# An antibody Fv against the glycine cleavage system H protein

How does a binder cover exposed aromatic rings and valines when charged side chains lie right beside them? Nonpolar surface gains from being buried, but a charge that loses its water needs a polar partner in return. That is the problem posed by this site on the bacterial glycine cleavage system H protein.

Target sequence: MSEIRNDYKYTKNHEWLKVEGDVALVGISDHAQHALGDIVFVKTGDVGEKVEAGKSFGFIESVKAAEDLYAPVGGEIAEVNTAISGKPEAINQDPYGSWIIKIRNFNQAEIDGLLDAQAYDALVQSLDH

Starting antibody Fv: VH: QVQLVQSGAEVKKPGASVKVSCKASGYTKTGLFMHWVRQAPGQGLEWMGRIRPDRGETKYAPRLQDRVTMTRDTSTSTVYMELSSLRSEDTAVYYCARTRYRLEYYWGQGTTVTVSS VL: DVVMTQSPLSLPVTLGQPASISCKSSQSLLDSNGYNYLNWFQQRPGQSPRRLIYEASNRASGVPDRFSGSGSGTDFTLKISRVEAEDVGVYYCMQDSKSPDTFGQGTRLEIK

Backbone model:
Amino acid sequence: MSEIRNDYKYTKNHEWLKVEGDVALVGISDHAQHALGDIVFVKTGDVGEKVEAGKSFGFIESVKAAEDLYAPVGGEIAEVNTAISGKPEAINQDPYGSWIIKIRNFNQAEIDGLLDAQAYDALVQSLDH
Amino acid sequence: QVQLVQSGAEVKKPGASVKVSCKASGYTKTGLFMHWVRQAPGQGLEWMGRIRPDRGETKYAPRLQDRVTMTRDTSTSTVYMELSSLRSEDTAVYYCARTRYRLEYYWGQGTTVTVSS
Amino acid sequence: DVVMTQSPLSLPVTLGQPASISCKSSQSLLDSNGYNYLNWFQQRPGQSPRRLIYEASNRASGVPDRFSGSGSGTDFTLKISRVEAEDVGVYYCMQDSKSPDTFGQGTRLEIK
């Protein structure tokens, strides 16, 4: 059973978003890190690059798979988490503490269109095997 | 173990097109890229482009984008590179290469394409 | 396009001696995550290329430890600590930081 955080927003592709001040932090859910297995690499765009909601901002690679990372909202990459670059398995250990990028200049209306924890939990349970 | 097997050598006239295939055997996972790289006789390597076989998304080198098309057949784990309006300068060995950023970078055996009148 | 410049282009070396190849990029290959997107490939005579080094300094699986890579940003080096007969071939650096991917001109290593 995967962990879901009540104060986060989610995409259908299992990215999470949390607003802190004027930036939105982005990572992957506990469900996503479980499905991927041991994570060995995370690639993102650079600081200053524009991102669009629903478009790829990077890739995540595990021993089993490589998947796109999709931006939950549009804006600009304000920061990239270099701690994850050096120790990508931290995402497996603490997916909700392991933000991957911060987005600035995001549109609040795009956040309102994301799944809340309850809707995301329903999505994950509908995918349950 | 992953193997990339390419189609056989081709001889073409200027103005024709060539379509080279690259079949992956072994295991295949989503998110992998297939690149095409060519090497003219006695020359270095030139990146032509890449495709994501699972989604069909492509990116081409700007120098070639008007003449190159990459496609895939997911049912046979095969990707294709087609180069049109061939010129003598397109004479080269054409390689496919499968890549995952940190774990894998495998090359096919190469396909010789000769463009001569 | 990012221009990759290798030196030397021809490298005769005595068996058992070290060899060093330089690769310089026209733009920094260092991303915001701290990765340098610089690869080294070896192409033995008559063979397909194979990867030796990824991310500037990491040896690919199965590559002998006499091969090492170093450098960051725009300046990179491949070293072979003790050249063996099987090391004859052409060595290419390649960047995959910015599209299109681009290769250096190649350095031909031969035993003198």

HC and LC mark the binder's heavy and light chains, and numbering runs sequentially along each chain. Every structure and every effect on binding described here comes from computation, with no experiment behind it. Each variant makes one swap in the baseline, the best design so far, and is compared with it.

## CDR-H3 and CDR-L1

Q: With L to I at HC position 103, is the binder predicted to bind more tightly or more loosely?

A: More loosely, so leucine stays. HC L103, in CDR-H3, rests against target V40 and V63, while the isoleucine variant cannot be placed reliably. Both side chains are greasy and equal in size, which suggests that shape matters: isoleucine branches closer to the backbone.

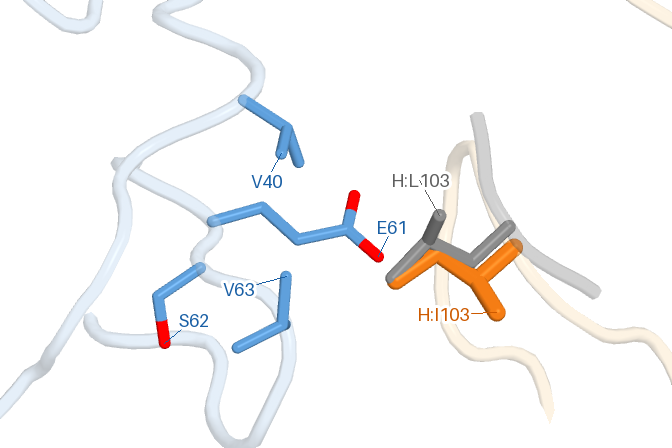
L to I at HC position 103, with the old side chain gray, the new one orange, and target V40, E61, S62 and V63 blue. Only one of the repeated predictions is pictured each time, with dashes for its possible hydrogen bonds; the text counts only contacts that most of the models share.

Q: Does the modelled binder hold on as well with Y to R at HC position 101?

A: No, it is predicted to hold on less well, and the baseline stands. HC Y101, in CDR-H3, lies against target F41 and F59, and its backbone hydrogen-bonds to target E61. Arginine yields no trustworthy arrangement to inspect, but a full charge may be costly against those rings.

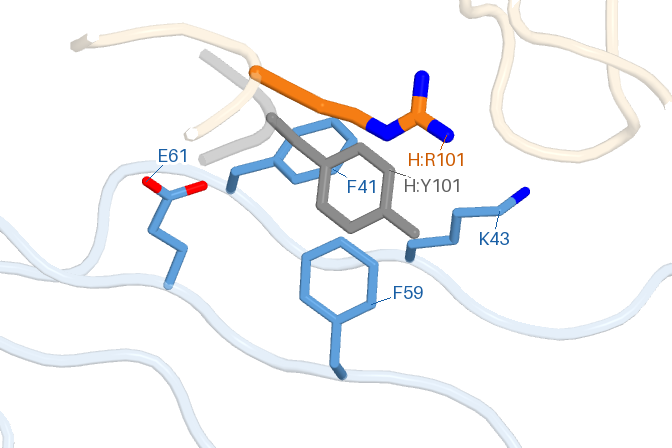
Y to R at HC position 101, with target F41, K43, F59 and E61.

Q: How does N to R at LC position 33 compare with the baseline in predicted affinity?

A: It falls short and is dropped. LC N33, in CDR-L1, touches target V80 and S85 and hydrogen-bonds to the latter. The arginine variant's placement is uncertain, so we can only suppose that its long side chain fits poorly where a short amide sits.

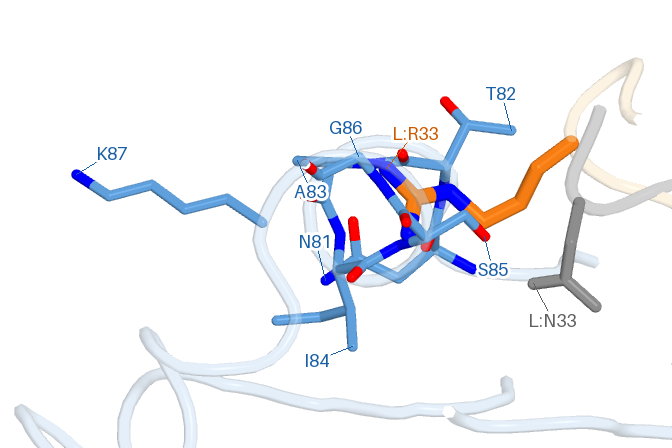
N to R at LC position 33, overlaid on the baseline's pose, with target N81 through K87.

Q: What happens to computed binding when the binder carries S to N at LC position 32?

A: It probably deteriorates, so serine remains. LC S32 nestles against target D46, hydrogen-bonding to it through its own backbone, and also bonds to the backbone of target V47. No dependable pose emerges for asparagine. Perhaps this close approach leaves room only for a small residue.

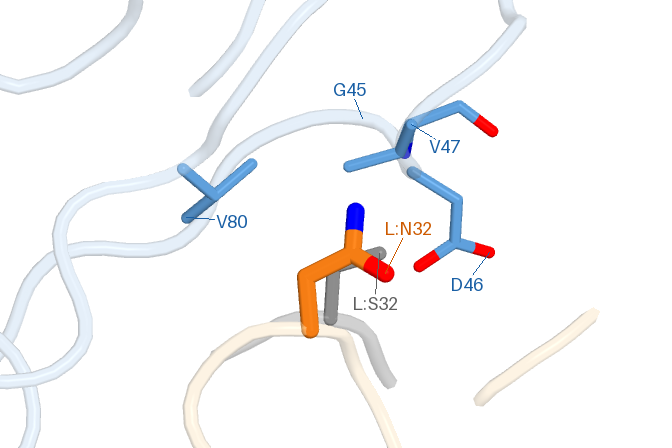
S to N at LC position 32, overlaid on the baseline's pose, with target G45, D46, V47 and V80.

## The heavy-chain loops

Q: How does predicted binding shift, if at all, with Y to Q at HC position 101?

A: It shifts sharply upward, and this variant becomes the baseline. Glutamine keeps tyrosine's contacts with target F41 and F59 and the backbone hydrogen bond to target E61, while HC R100 gains packing against E61. Such similar contacts hardly explain so large a gain. A slimmer, neutral side chain may let the loop settle more comfortably.

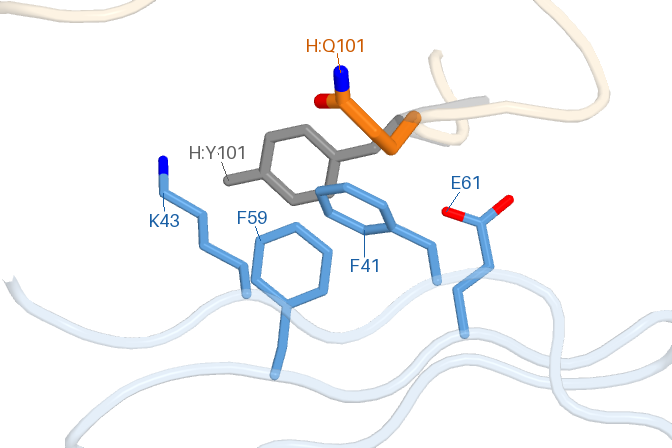
Y to Q at HC position 101, with target F41, K43, F59 and E61.

Q: Does R to K at HC position 55 make the modelled binder stick better?

A: No, predicted binding stays roughly where it is, and the baseline keeps arginine. Either residue at this CDR-H2 position forms a salt bridge with target D68 and a hydrogen bond to target Y70, so either cation seems adequate. Elsewhere, contacts from HC R100 and R102 to target E61 and packing of LC N33 against target S85 drop away at little apparent cost.

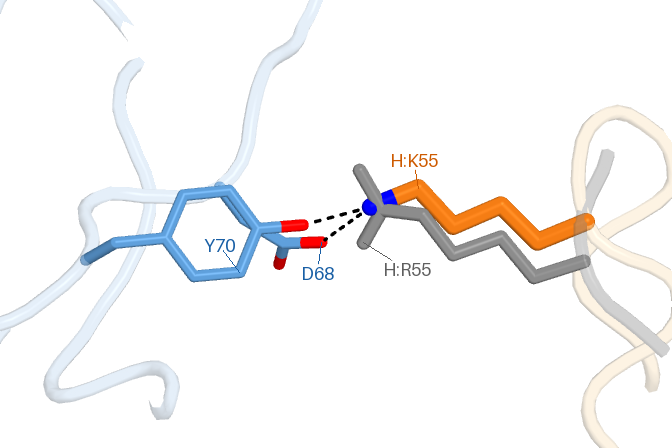
R to K at HC position 55, with target D68 and Y70.

Q: Should we expect tighter or looser binding from R to K at HC position 102?

A: Looser, by the prediction, so the swap is set aside. HC R102, in CDR-H3, lies against target F41, hydrogen-bonds to the backbone of target V40, and uses its own backbone to bond to target E61. Lysine merely touches V40. The charge is unchanged, so arginine's flat, hydrogen-bonding guanidinium group is probably what counts.

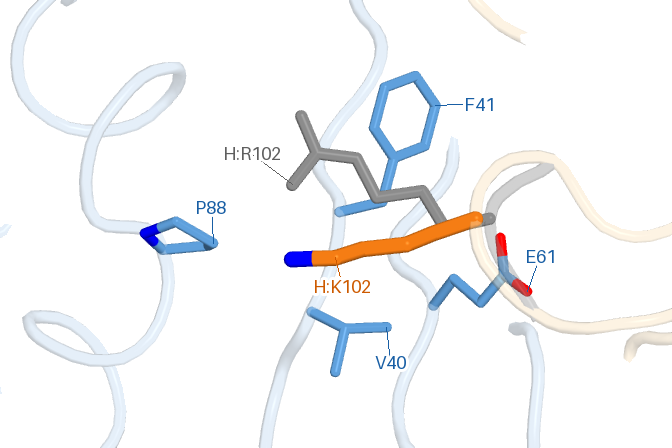
R to K at HC position 102, with target V40, F41, E61 and P88.

Q: With R to W at HC position 102, is the binder expected to hold on as well as before?

A: No, its predicted hold is far weaker, and arginine again stays. The contacts with target V40, F41 and E61 give way to a complex that cannot be modelled with confidence. Tryptophan is flat too, but it is presumably too bulky and rigid to reproduce arginine's fit.

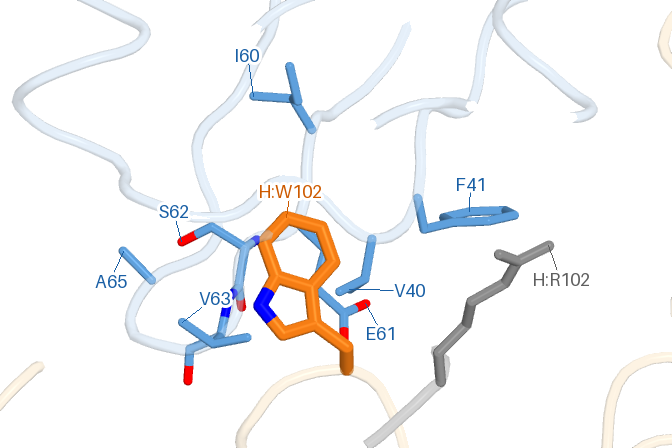
R to W at HC position 102, overlaid on the baseline's pose, with target residues including V40, F41, E61 and V63.

## Around target F41, K43 and D46

Q: How does the computed affinity of Y to W at LC position 37 measure up to the baseline?

A: It falls short, leaving the baseline unchanged. Both rings at this CDR-L1 position lean on target F41 and K43. Nearby, LC N33 gains hydrogen bonds to target T44 and S85 but stops packing against S85, and LC S32 loses touch with target V80. The larger ring may be nudging the loop out of its close fit.

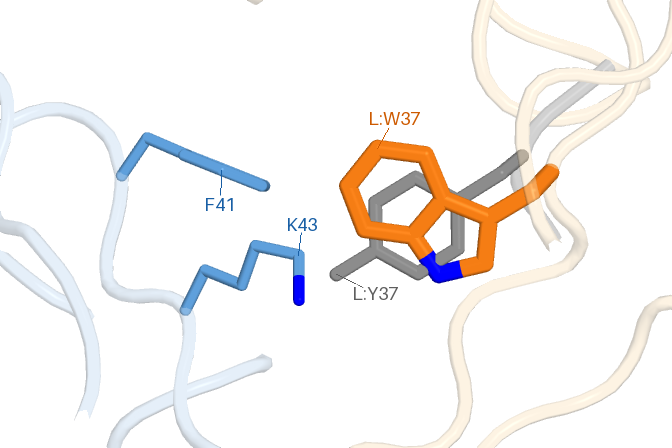
Y to W at LC position 37, with target F41 and K43.

Q: What becomes of predicted binding with Q to V at HC position 101?

A: It probably weakens, so glutamine is retained. Valine meets the same target rings, F41 and F59, and keeps the backbone hydrogen bond to target E61, so the contacts do not explain the loss. Being smaller than tyrosine is evidently insufficient, and glutamine's flexibility or polar tip may matter.

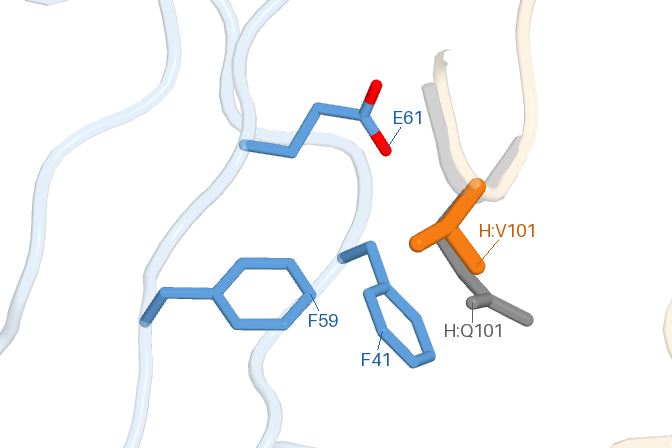
Q to V at HC position 101, with target F41, F59 and E61.

Q: Does computed binding shift with Y to T at LC position 35?

A: It hardly shifts, and the baseline keeps tyrosine. LC Y35 touches target F41 and S85 and hydrogen-bonds to the S85 backbone, whereas threonine makes no lasting contact. HC R100 and R102 also lose contacts with target E61. A residue can look well engaged and yet seem to contribute little on balance.

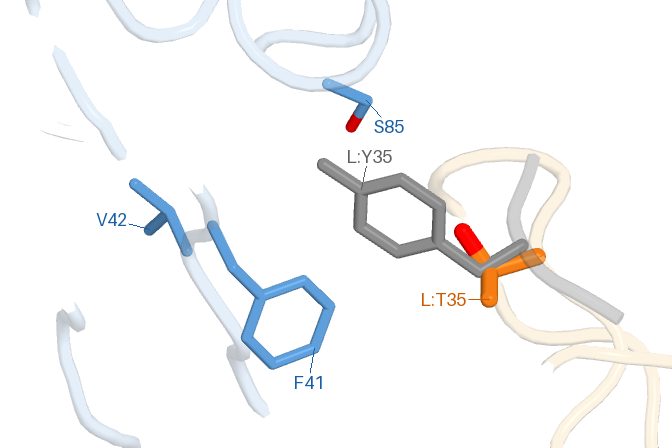
Y to T at LC position 35, with target F41, V42 and S85.

Q: Is D to N at LC position 31 predicted to make the binder stick better?

A: No, it makes computed binding worse, so aspartate stays. LC D31 sits close to the like charge of target D46, and asparagine turns that encounter into a hydrogen bond. LC K98 also gains a salt bridge to D46, and HC F33 meets target F59. However, LC N33 loses its hydrogen bond to target T44 and its contact with target V80, and HC R100 stops packing against target E61. Those losses may outweigh the relief of repulsion.

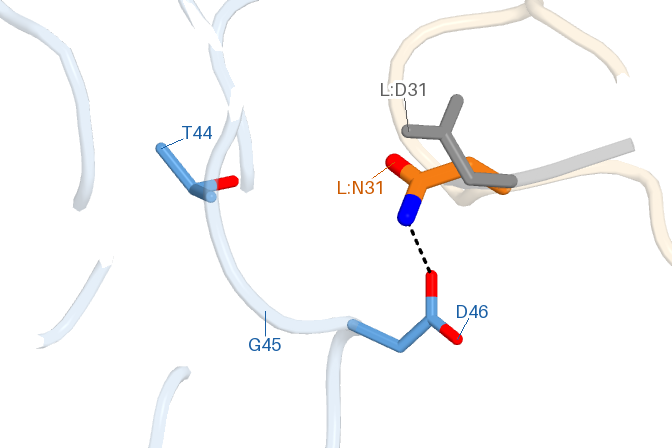
D to N at LC position 31, with target T44, G45 and D46.

Q: Does Y to N at LC position 37 tighten or loosen the modelled grip?

A: It is predicted to tighten it greatly, giving a new baseline. The ring's packing against target F41 and K43 is replaced by a hydrogen bond to K43, and LC D31 gains a salt bridge to that same lysine. LC N33 trades its earlier contacts with target S85 for backbone-mediated bonds to target T44 and S85, while LC Y35 loses its bond to S85. Since tryptophan does worse here, a plausible reading is that K43 prefers polar partners to a bulky ring.

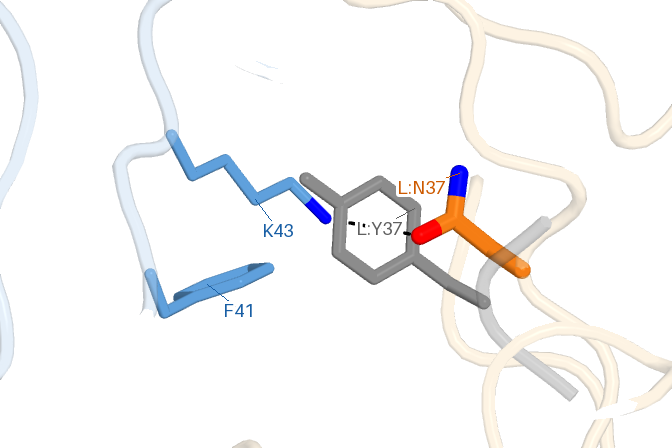
Y to N at LC position 37, with target F41 and K43.

## The acidic residues and the aromatic patch

Q: On this baseline, is the binder expected to hold on as well with R to K at HC position 55?

A: Yes, about as well in the prediction, and arginine is kept. Lysine again preserves the salt bridge to target D68 and the hydrogen bond to target Y70, this time with no changes elsewhere. That supports the idea that either positive side chain serves.

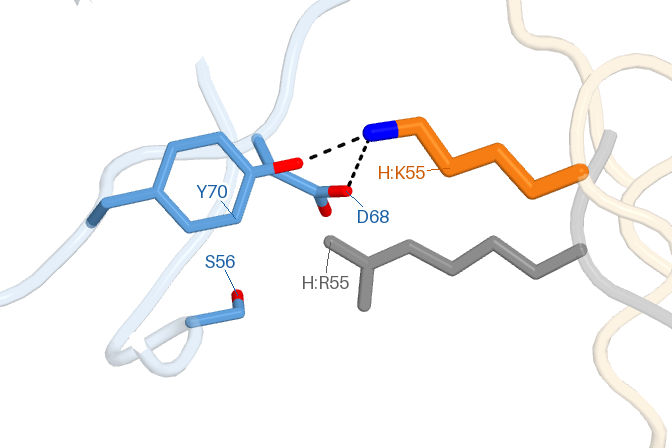
R to K at HC position 55, with target S56, D68 and Y70.

Q: Where does S to R at LC position 97 stand against the baseline in predicted affinity?

A: It outperforms the baseline and takes its place. LC S97, in CDR-L3, has no persistent contact with the target, whereas arginine forms a salt bridge with target D46. Its length and charge appear to add an interaction without disturbing the others.

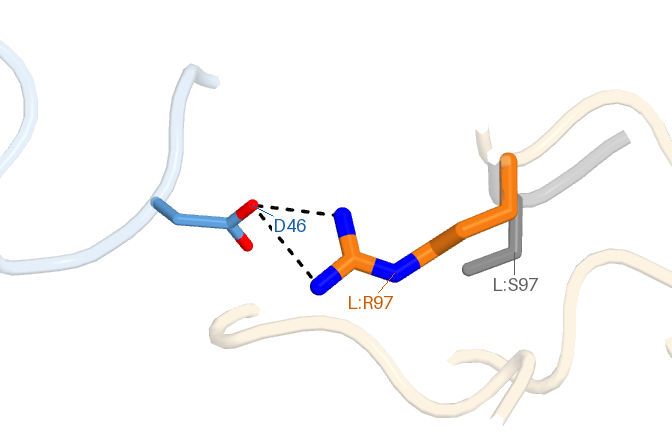
S to R at LC position 97, with target D46.

Q: What happens to modelled binding when the binder carries R to Q at HC position 100?

A: It probably deteriorates, so the swap is not carried forward. Both residues hydrogen-bond from CDR-H3 to the backbone of target S62, and glutamine also touches target E61. HC R52 gains a salt bridge to target E67 and LC Y35 regains its bond to target S85, but HC E57 comes near the like charge of target D68. That repulsion, or the loss of a positive charge facing an acidic surface, may tip the balance.

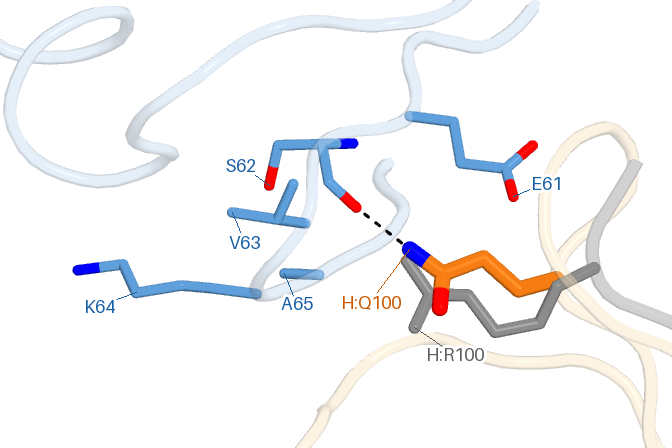
R to Q at HC position 100, with target E61 through A65.

Q: Which way, if any, does predicted binding move with Q to Y at HC position 101?

A: It moves downward, and glutamine stays. Tyrosine still covers target F41 and F59 and now reaches target K43, but the backbone hydrogen bond to target E61 disappears. Tyrosine makes that bond in the starting design and trails glutamine there too, so its bulk may be the more general problem.

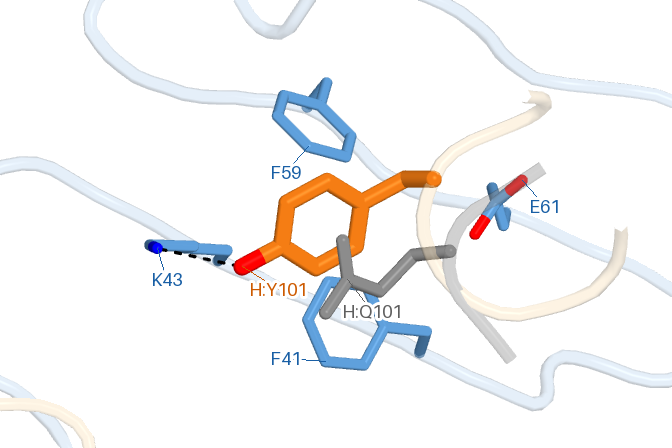
Q to Y at HC position 101, with target F41, K43, F59 and E61.

## The whole interface

The best design of the series carries Y to Q at HC position 101, Y to N at LC position 37 and S to R at LC position 97. It is predicted to bind far better than the start, and its interface is modelled with confidence.

Final sequence: VH: QVQLVQSGAEVKKPGASVKVSCKASGYTKTGLFMHWVRQAPGQGLEWMGRIRPDRGETKYAPRLQDRVTMTRDTSTSTVYMELSSLRSEDTAVYYCARTRQRLEYYWGQGTTVTVSS VL: DVVMTQSPLSLPVTLGQPASISCKSSQSLLDSNGYNNLNWFQQRPGQSPRRLIYEASNRASGVPDRFSGSGSGTDFTLKISRVEAEDVGVYYCMQDRKSPDTFGQGTRLEIK

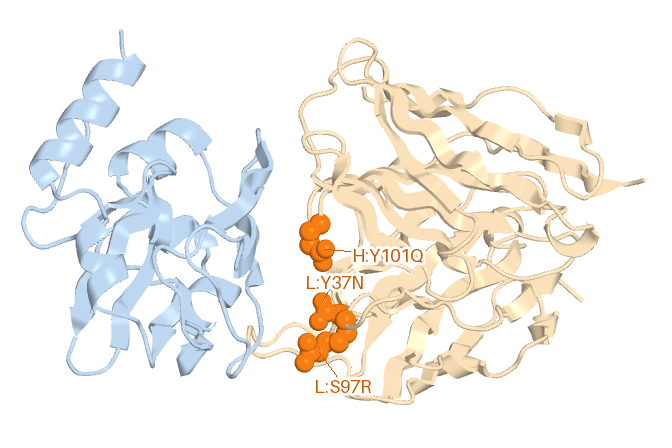
The whole final complex, with the target pale blue, the binder pale orange and the side chains that differ from the start as orange spheres.

What, then, does this target want? Along target V40, F41, F59 and E61 to V63, the predictions favor a CDR-H3 with arginines at HC 100 and 102, a flexible, neutral glutamine at HC 101 and leucine at HC 103. At the target's charges they favor complementary partners: LC N37 and D31 for K43, LC R97 for D46, and arginine or lysine at HC 55 for D68. Small polar residues suit LC 32 and 33, while the ring at LC 35 appears dispensable in the one setting tried.

The predictions discourage aromatic bulk at HC 101, HC 102 and LC 37, arginine or valine at HC 101, longer side chains at LC 32 and 33, and removing the charge from HC 100 or LC 31. They also warn against assuming that a similar side chain will do: lysine serves at HC 55 but falls short at HC 102, as does isoleucine at HC 103.